Engineer: The target is an ANR family transcriptional regulator: MSFKYRDSPLYFRAAREAAHIEREGDYLRASKIWNKAARHSRNTQNIEWAENRSDFCLKQLERDKNNENTRRRDRKASRQ

The starting antibody Fv, numbered sequentially along its heavy (HC) and light (LC) chains, is: VH: QITLKESGPTLVKPTQTLTLTCTVSGFSLTDYSVHWIRQPPGKALEWLGVIRIFGRTRYNAAFMSRLTITKDNSKNQVVLTMNNMDPVDTATYYCARTQSGKYYFDYWGQGTLVTVSS VL: DIQMTQSPSSLSASVGDRVTITCKASQDITDALAWYQQKPGKAPKLLIYDASNRATGVPDRFSGSGYGTDFTFTISSLQPEDIATYFCQQKLIRPLTFGQGTKLEIK

This is the structural model for those sequences.
Amino acid sequence: MSFKYRDSPLYFRAAREAAHIEREGDYLRASKIWNKAARHSRNTQNIEWAENRSDFCLKQLERDKNNENTRRRDRKASRQ
Amino acid sequence: QITLKESGPTLVKPTQTLTLTCTVSGFSLTDYSVHWIRQPPGKALEWLGVIRIFGRTRYNAAFMSRLTITKDNSKNQVVLTMNNMDPVDTATYYCARTQSGKYYFDYWGQGTLVTVSS
Amino acid sequence: DIQMTQSPSSLSASVGDRVTITCKASQDITDALAWYQQKPGKAPKLLIYDASNRATGVPDRFSGSGYGTDFTFTISSLQPEDIATYFCQQKLIRPLTFGQGTKLEIK
Repeated sequence: MSFKYRDSPLYFRAAREAAHIEREGDYLRASKIWNKAARHSRNTQNIEWAENRSDFCLKQLERDKNNENTRRRDRKASRQ
Repeated sequence: QITLKESGPTLVKPTQTLTLTCTVSGFSLTDYSVHWIRQPPGKALEWLGVIRIFGRTRYNAAFMSRLTITKDNSKNQVVLTMNNMDPVDTATYYCARTQSGKYYFDYWGQGTLVTVSS
Repeated sequence: DIQMTQSPSSLSASVGDRVTITCKASQDITDALAWYQQKPGKAPKLLIYDASNRATGVPDRFSGSGYGTDFTFTISSLQPEDIATYFCQQKLIRPLTFGQGTKLEIK
């Protein structure tokens, strides 16, 4: 087994959890767990990956809020 | 020996652009993220932003429209640029490092007081 | 943003006293908290990371505890050189935020 892919067990556990929560669309919670994964990591590439996923989750959370606001406006407009 | 040192102007006029340079020694910018943090006189520390080991930046949303952080790994320099300075931006400005993925600051520069006034 | 609220804002104690400072986060930050010491005219110095771990070279009299939203920093036996302002800082999510500080003075 190659040492270049080693990291702490805590990193892999947190990363798997974060990925699962992200797939369910809970982007705020996933973002926090990705940051937890980065904290546990000893590998700079895994740290960068986890931080980038956290950033992606925050961007998706903002996008979801914008989409919901648009749907609420459209419902109001159609009622009138 | 690990050091960070902020340098640049200590007096800036309103609307001008502030440029501060953090020069580091005893560690590599490819291994550590560098953050900028400021402390207005008598007030709490405020986090401004970070440049990470591969060059990606993140800024505090309160300052994001007027901040830029860049670095040159070979020169051991991290540069803060802050546009449209105002007297409320008067503060001591620090650069501080953290190990990648860790967000506690184990080494800080001494800080530089920047006064914004006419 | 996560607000960090410290208590008390100032504290006066005698050499040898046990000193306790608390920090409260506006939302769950797990153990993602650090404590700093800042002496007048100096940059902050890291004392405690991940809520309870002493940084390298920090004396045993300094300790931290907590998880979630409520955190405690303790100096078990106050020394004259411990005159400073103490800050907590959350590191769970950006923007990184600091407590307002607790100014510690010796009687």

Analyst: All structures and outcomes here are computed predictions, and none is confirmed by experiment.

Engineer: What does HC G101S do? This CDR-H3 glycine only grazes target A38, R39, I47 and E51.

Analyst: Predicted affinity is lower, so the start remains the working design. The mutant has no reliable pose to inspect, but there may be too little room here for a side chain.

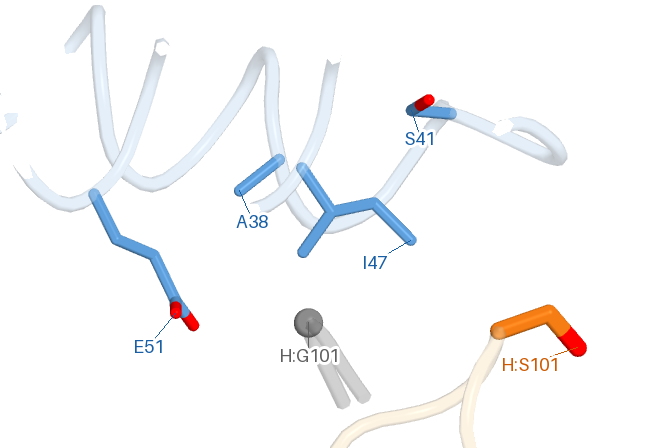
HC G101S overlaid on the earlier pose, with the old residue gray, the new one orange, and target A38, S41, I47 and E51 blue. Only one of the repeated predictions is pictured each time, with dashes for its possible hydrogen bonds; the text goes by what most predictions agree on, which may be fewer bonds.

Engineer: And HC S100A next door, where serine brushes target I47?

Analyst: Predicted binding is stronger, and this becomes the working design. Alanine rests against I47, whose hydrocarbon side chain probably prefers a nonpolar neighbor to a hydroxyl.

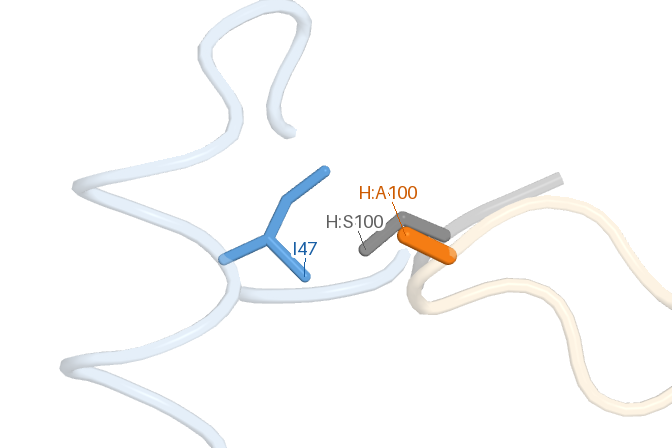
HC S100A beside target I47.

Engineer: How about HC A100W/LC R94K? The alanine touches target I47, while the CDR-L3 arginine pairs with target D55 and leans on L58.

Analyst: Together they lower predicted affinity. The antibody sits differently, with tryptophan against target D55, F56 and K59 and lysine paired with E48. Tryptophan may be too bulky for the spot beside I47, though neither swap is tested alone.

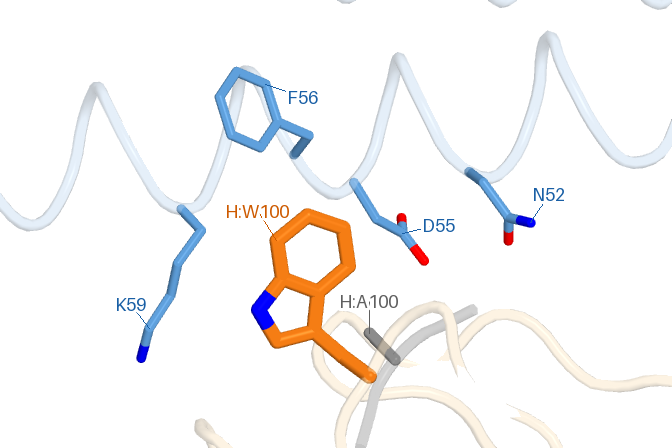
HC A100W with target N52, D55, F56 and K59, the old binder overlaid on the new pose.

Engineer: In CDR-H2, HC R52 forms salt bridges with target E48, E51 and D55, HC R56 pairs with E48, and both hydrogen-bond to target N52. What happens with HC R52N/R56Y?

Analyst: Predicted binding is far weaker, and no dependable pose emerges. Removing two positive charges from an acidic helix face is the likely cause, but their shares cannot be separated.

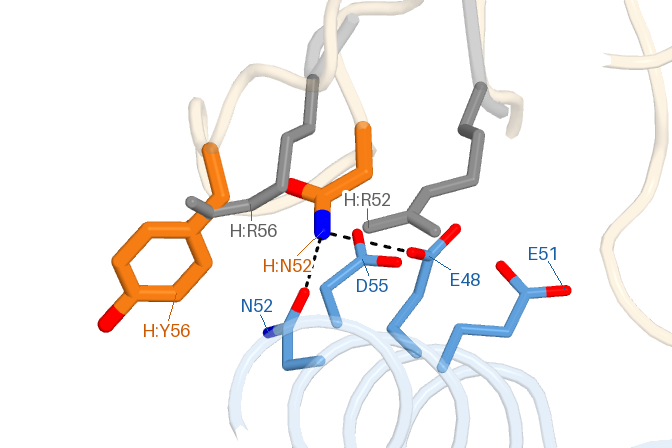
HC R52N/R56Y with target E48, E51, N52 and D55.

Engineer: HC I53, in the same loop, lies against target T44. What of HC I53H?

Analyst: Predicted affinity is much lower. The mutant's placement is uncertain, so contacts cannot explain it. A polar ring may fit poorly where an aliphatic side chain sat.

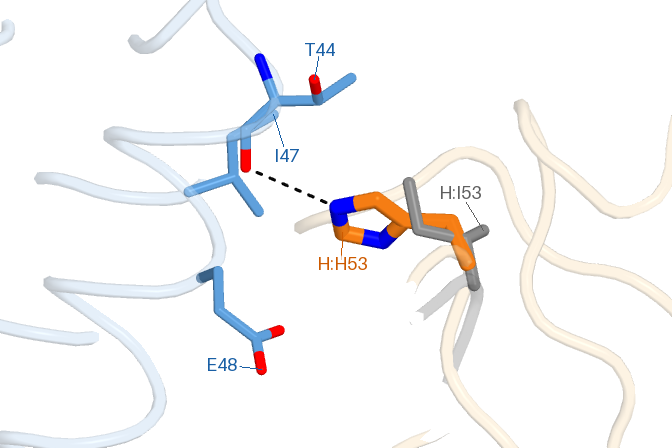
HC I53H near target T44, I47 and E48.

Engineer: What about LC D50Y in CDR-L2? The aspartate pairs with target R39 in the starting design but has no consistent partner in the working design.

Analyst: Predicted affinity is higher, so it joins HC S100A in the working design. Tyrosine lies against R39, and an aromatic ring plausibly suits arginine's flat, charged end. Meanwhile, HC Y103 trades its hydrogen bond to target E51 for bonds to the N35 and K36 backbone, and HC R52 releases target E48 and N52.

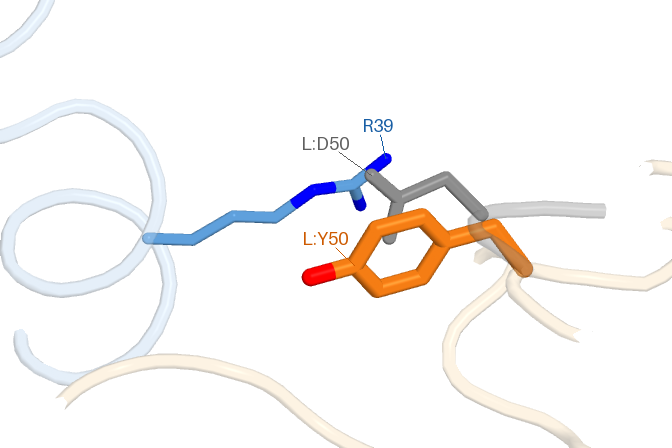
LC D50Y beside target R39.

Engineer: Besides those backbone bonds, HC Y103 in CDR-H3 touches target N35 and, like LC Y50, R39. How does HC Y103R/LC Y50S fare?

Analyst: Its predicted binding is much weaker. The new arginine hydrogen-bonds to target N35 and pairs with E51, while serine finds no lasting contact. HC R52 loses its salt bridge to E51, and HC R56 its bridge to E48. Competition between arginines, loss of the ring on R39, or both could be responsible.

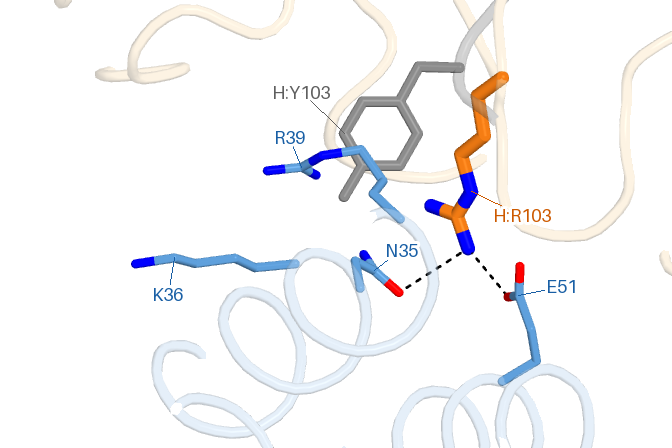
HC Y103R with target N35, K36, R39 and E51.

Engineer: And HC R56Y/LC Y50D? The arginine holds target E48 and N52, and the tyrosine covers R39.

Analyst: This mutant has far lower predicted affinity. The pose shifts, HC Y56 only skims E48 and N52, LC D50 has no stable partner, and HC R58 loses its salt bridge to target D55. Undoing the favorable LC swap probably costs something, and losing the positive charge may add to that.

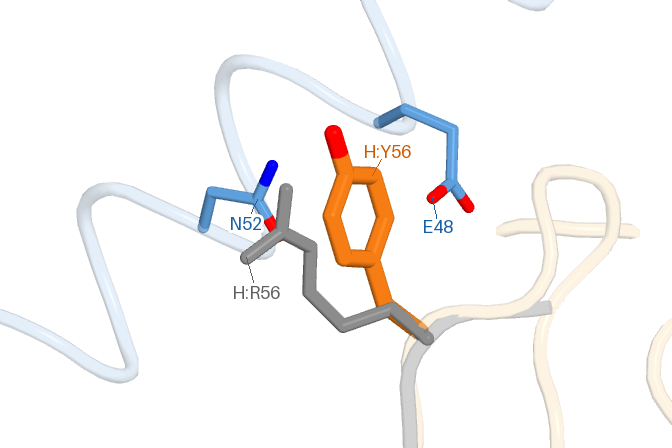
HC R56Y beside target E48 and N52.

Engineer: What comes of HC Y103L/LC L92E? The tyrosine contacts target N35, K36 and R39. The CDR-L3 leucine rests on target K32 and bonds to N35 through its own backbone.

Analyst: Predicted binding is stronger, and both swaps enter the working design. Glutamate keeps the old leucine's contacts and adds a hydrogen bond to N35. HC L103 has no persistent contact, and the LC loses its touches on target L58 and the bond from its Q27 to target K32. The added bond and a negative charge near K32 may outweigh the losses, but neither swap can be credited alone.

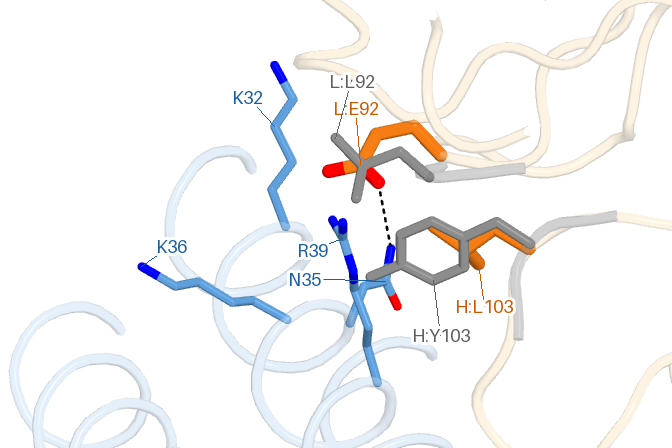
HC Y103L/LC L92E with target K32, N35, K36 and R39.

Engineer: HC A100 still touches target I47, and the HC G101 backbone now hydrogen-bonds to target E51 and the R39 backbone. What does HC A100P/G101N give?

Analyst: Much lower predicted affinity, with no trustworthy pose. Proline restricts the backbone and asparagine adds bulk, so either might disrupt the loop's close approach.

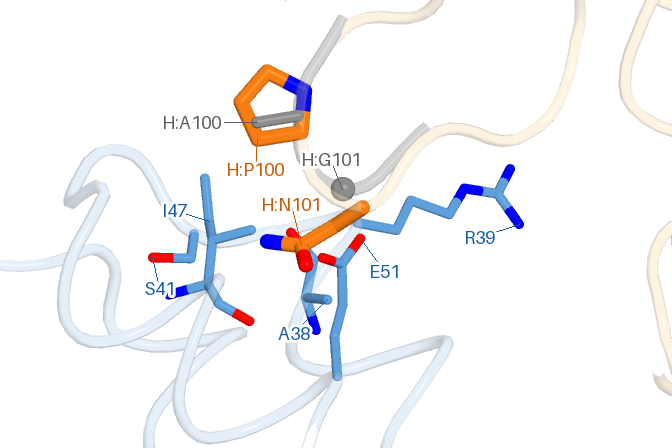
HC A100P/G101N overlaid on the earlier pose, with target A38, R39, S41, I47 and E51.

Engineer: How about HC R52P/G101V, replacing that same glycine and the arginine paired with target E51 and D55?

Analyst: Binding is predicted to be far weaker, and the mutant cannot be placed reliably. Lost salt bridges, a distorted loop or crowding by valine could each contribute.

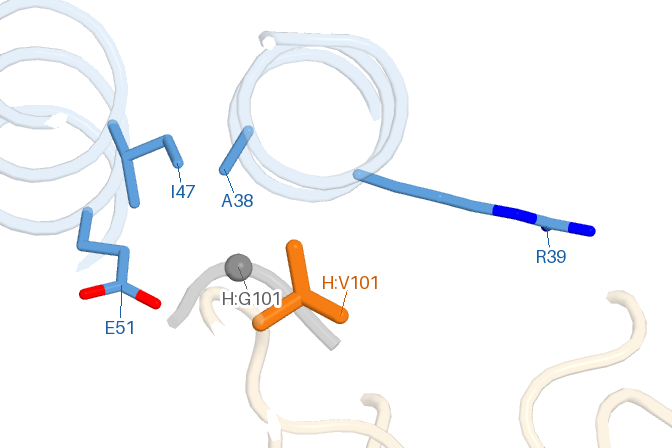
HC G101V overlaid on the earlier pose, with target A38, R39, I47 and E51.

Engineer: HC F54 in CDR-H2 lies across target T44, Q45 and E48. What does HC F54Y do?

Analyst: Predicted affinity is essentially unchanged, so the working design keeps phenylalanine. Tyrosine retains those contacts and adds a hydrogen bond to T44. The ring seems to do the work, with the new bond perhaps just replacing one to water.

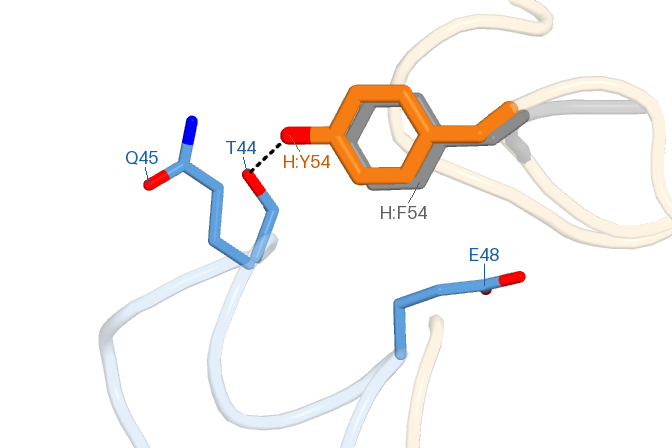
HC F54Y with target T44, Q45 and E48.

Engineer: And HC F54D, on that same patch?

Analyst: Predicted binding is much weaker. Aspartate still touches target E48, bringing two negative charges together, and HC R56 loses its salt bridge to E48. Repulsion and the missing ring probably both matter.

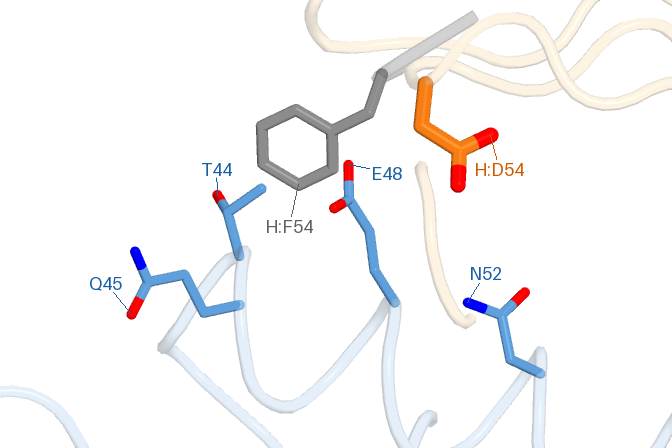
HC F54D with target T44, Q45, E48 and N52.

Engineer: What about HC R52M? The arginine lies along target E51 and pairs with both E51 and D55.

Analyst: Predicted affinity is far lower. Methionine makes only glancing contact with E51 and cannot form salt bridges. This single swap suggests that a long side chain is insufficient here without the charge.

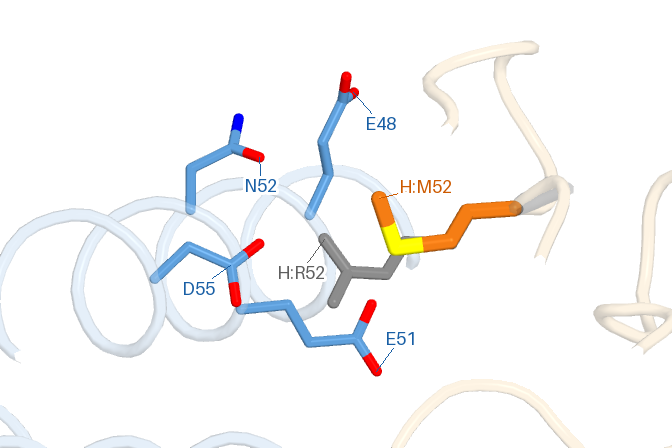
HC R52M with target E48, E51, N52 and D55.

Engineer: HC R58, also in CDR-H2, presses against target D55 and forms a salt bridge with it. How does HC R52T/R58N compare?

Analyst: It gives far weaker predicted binding and no convincing pose. Losing two of D55's positive partners is a plausible reason, although the contribution of HC R58 is not isolated.

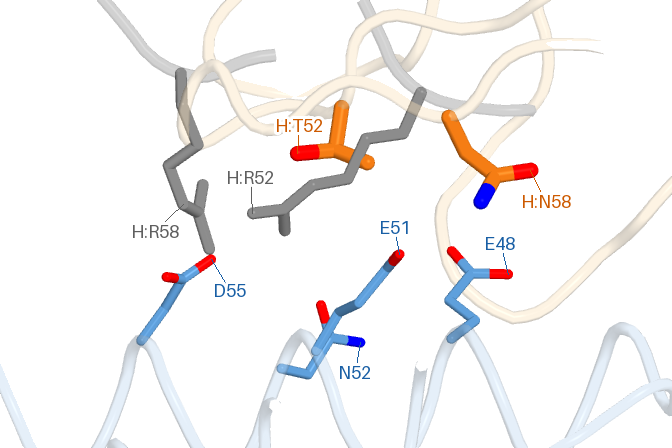
HC R52T/R58N with target E48, E51, N52 and D55.

Engineer: Which design ranks highest overall?

Analyst: The one carrying HC S100A/Y103L and LC D50Y/L92E. Its predicted affinity is far higher than the start's, and its interface is modeled with confidence.

Its sequence is: VH: QITLKESGPTLVKPTQTLTLTCTVSGFSLTDYSVHWIRQPPGKALEWLGVIRIFGRTRYNAAFMSRLTITKDNSKNQVVLTMNNMDPVDTATYYCARTQAGKLYFDYWGQGTLVTVSS VL: DIQMTQSPSSLSASVGDRVTITCKASQDITDALAWYQQKPGKAPKLLIYYASNRATGVPDRFSGSGYGTDFTFTISSLQPEDIATYFCQQKEIRPLTFGQGTKLEIK

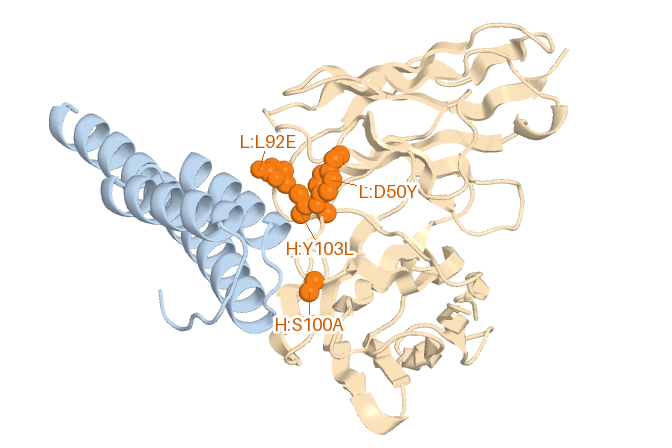
The whole final complex, with the target pale blue, the binder pale orange, and side chains that differ from the start as orange spheres.

Engineer: So what does this target want from a binder?

Analyst: The predictions favor arginines facing the acidic helix that carries target E48, E51 and D55. The evidence is clearest for HC R52, since HC R56, HC R58 and LC R94 change only alongside other swaps.

Around target T44, Q45 and I47, they favor nonpolar contact: aliphatic HC I53, an aromatic ring at HC 54 and small HC A100. Glycine at HC 101 appears to let the backbone reach target R39 and E51.

Target R39 is met by aromatic LC Y50 and acidic LC D31. Near target K32 and N35, LC E92 is favored in combination with HC L103.

The predictions argue against removing the arginines, placing an acid at HC 54 or histidine at HC 53, and crowding HC 100 and 101. An extra hydrogen bond alone does not ensure higher predicted affinity.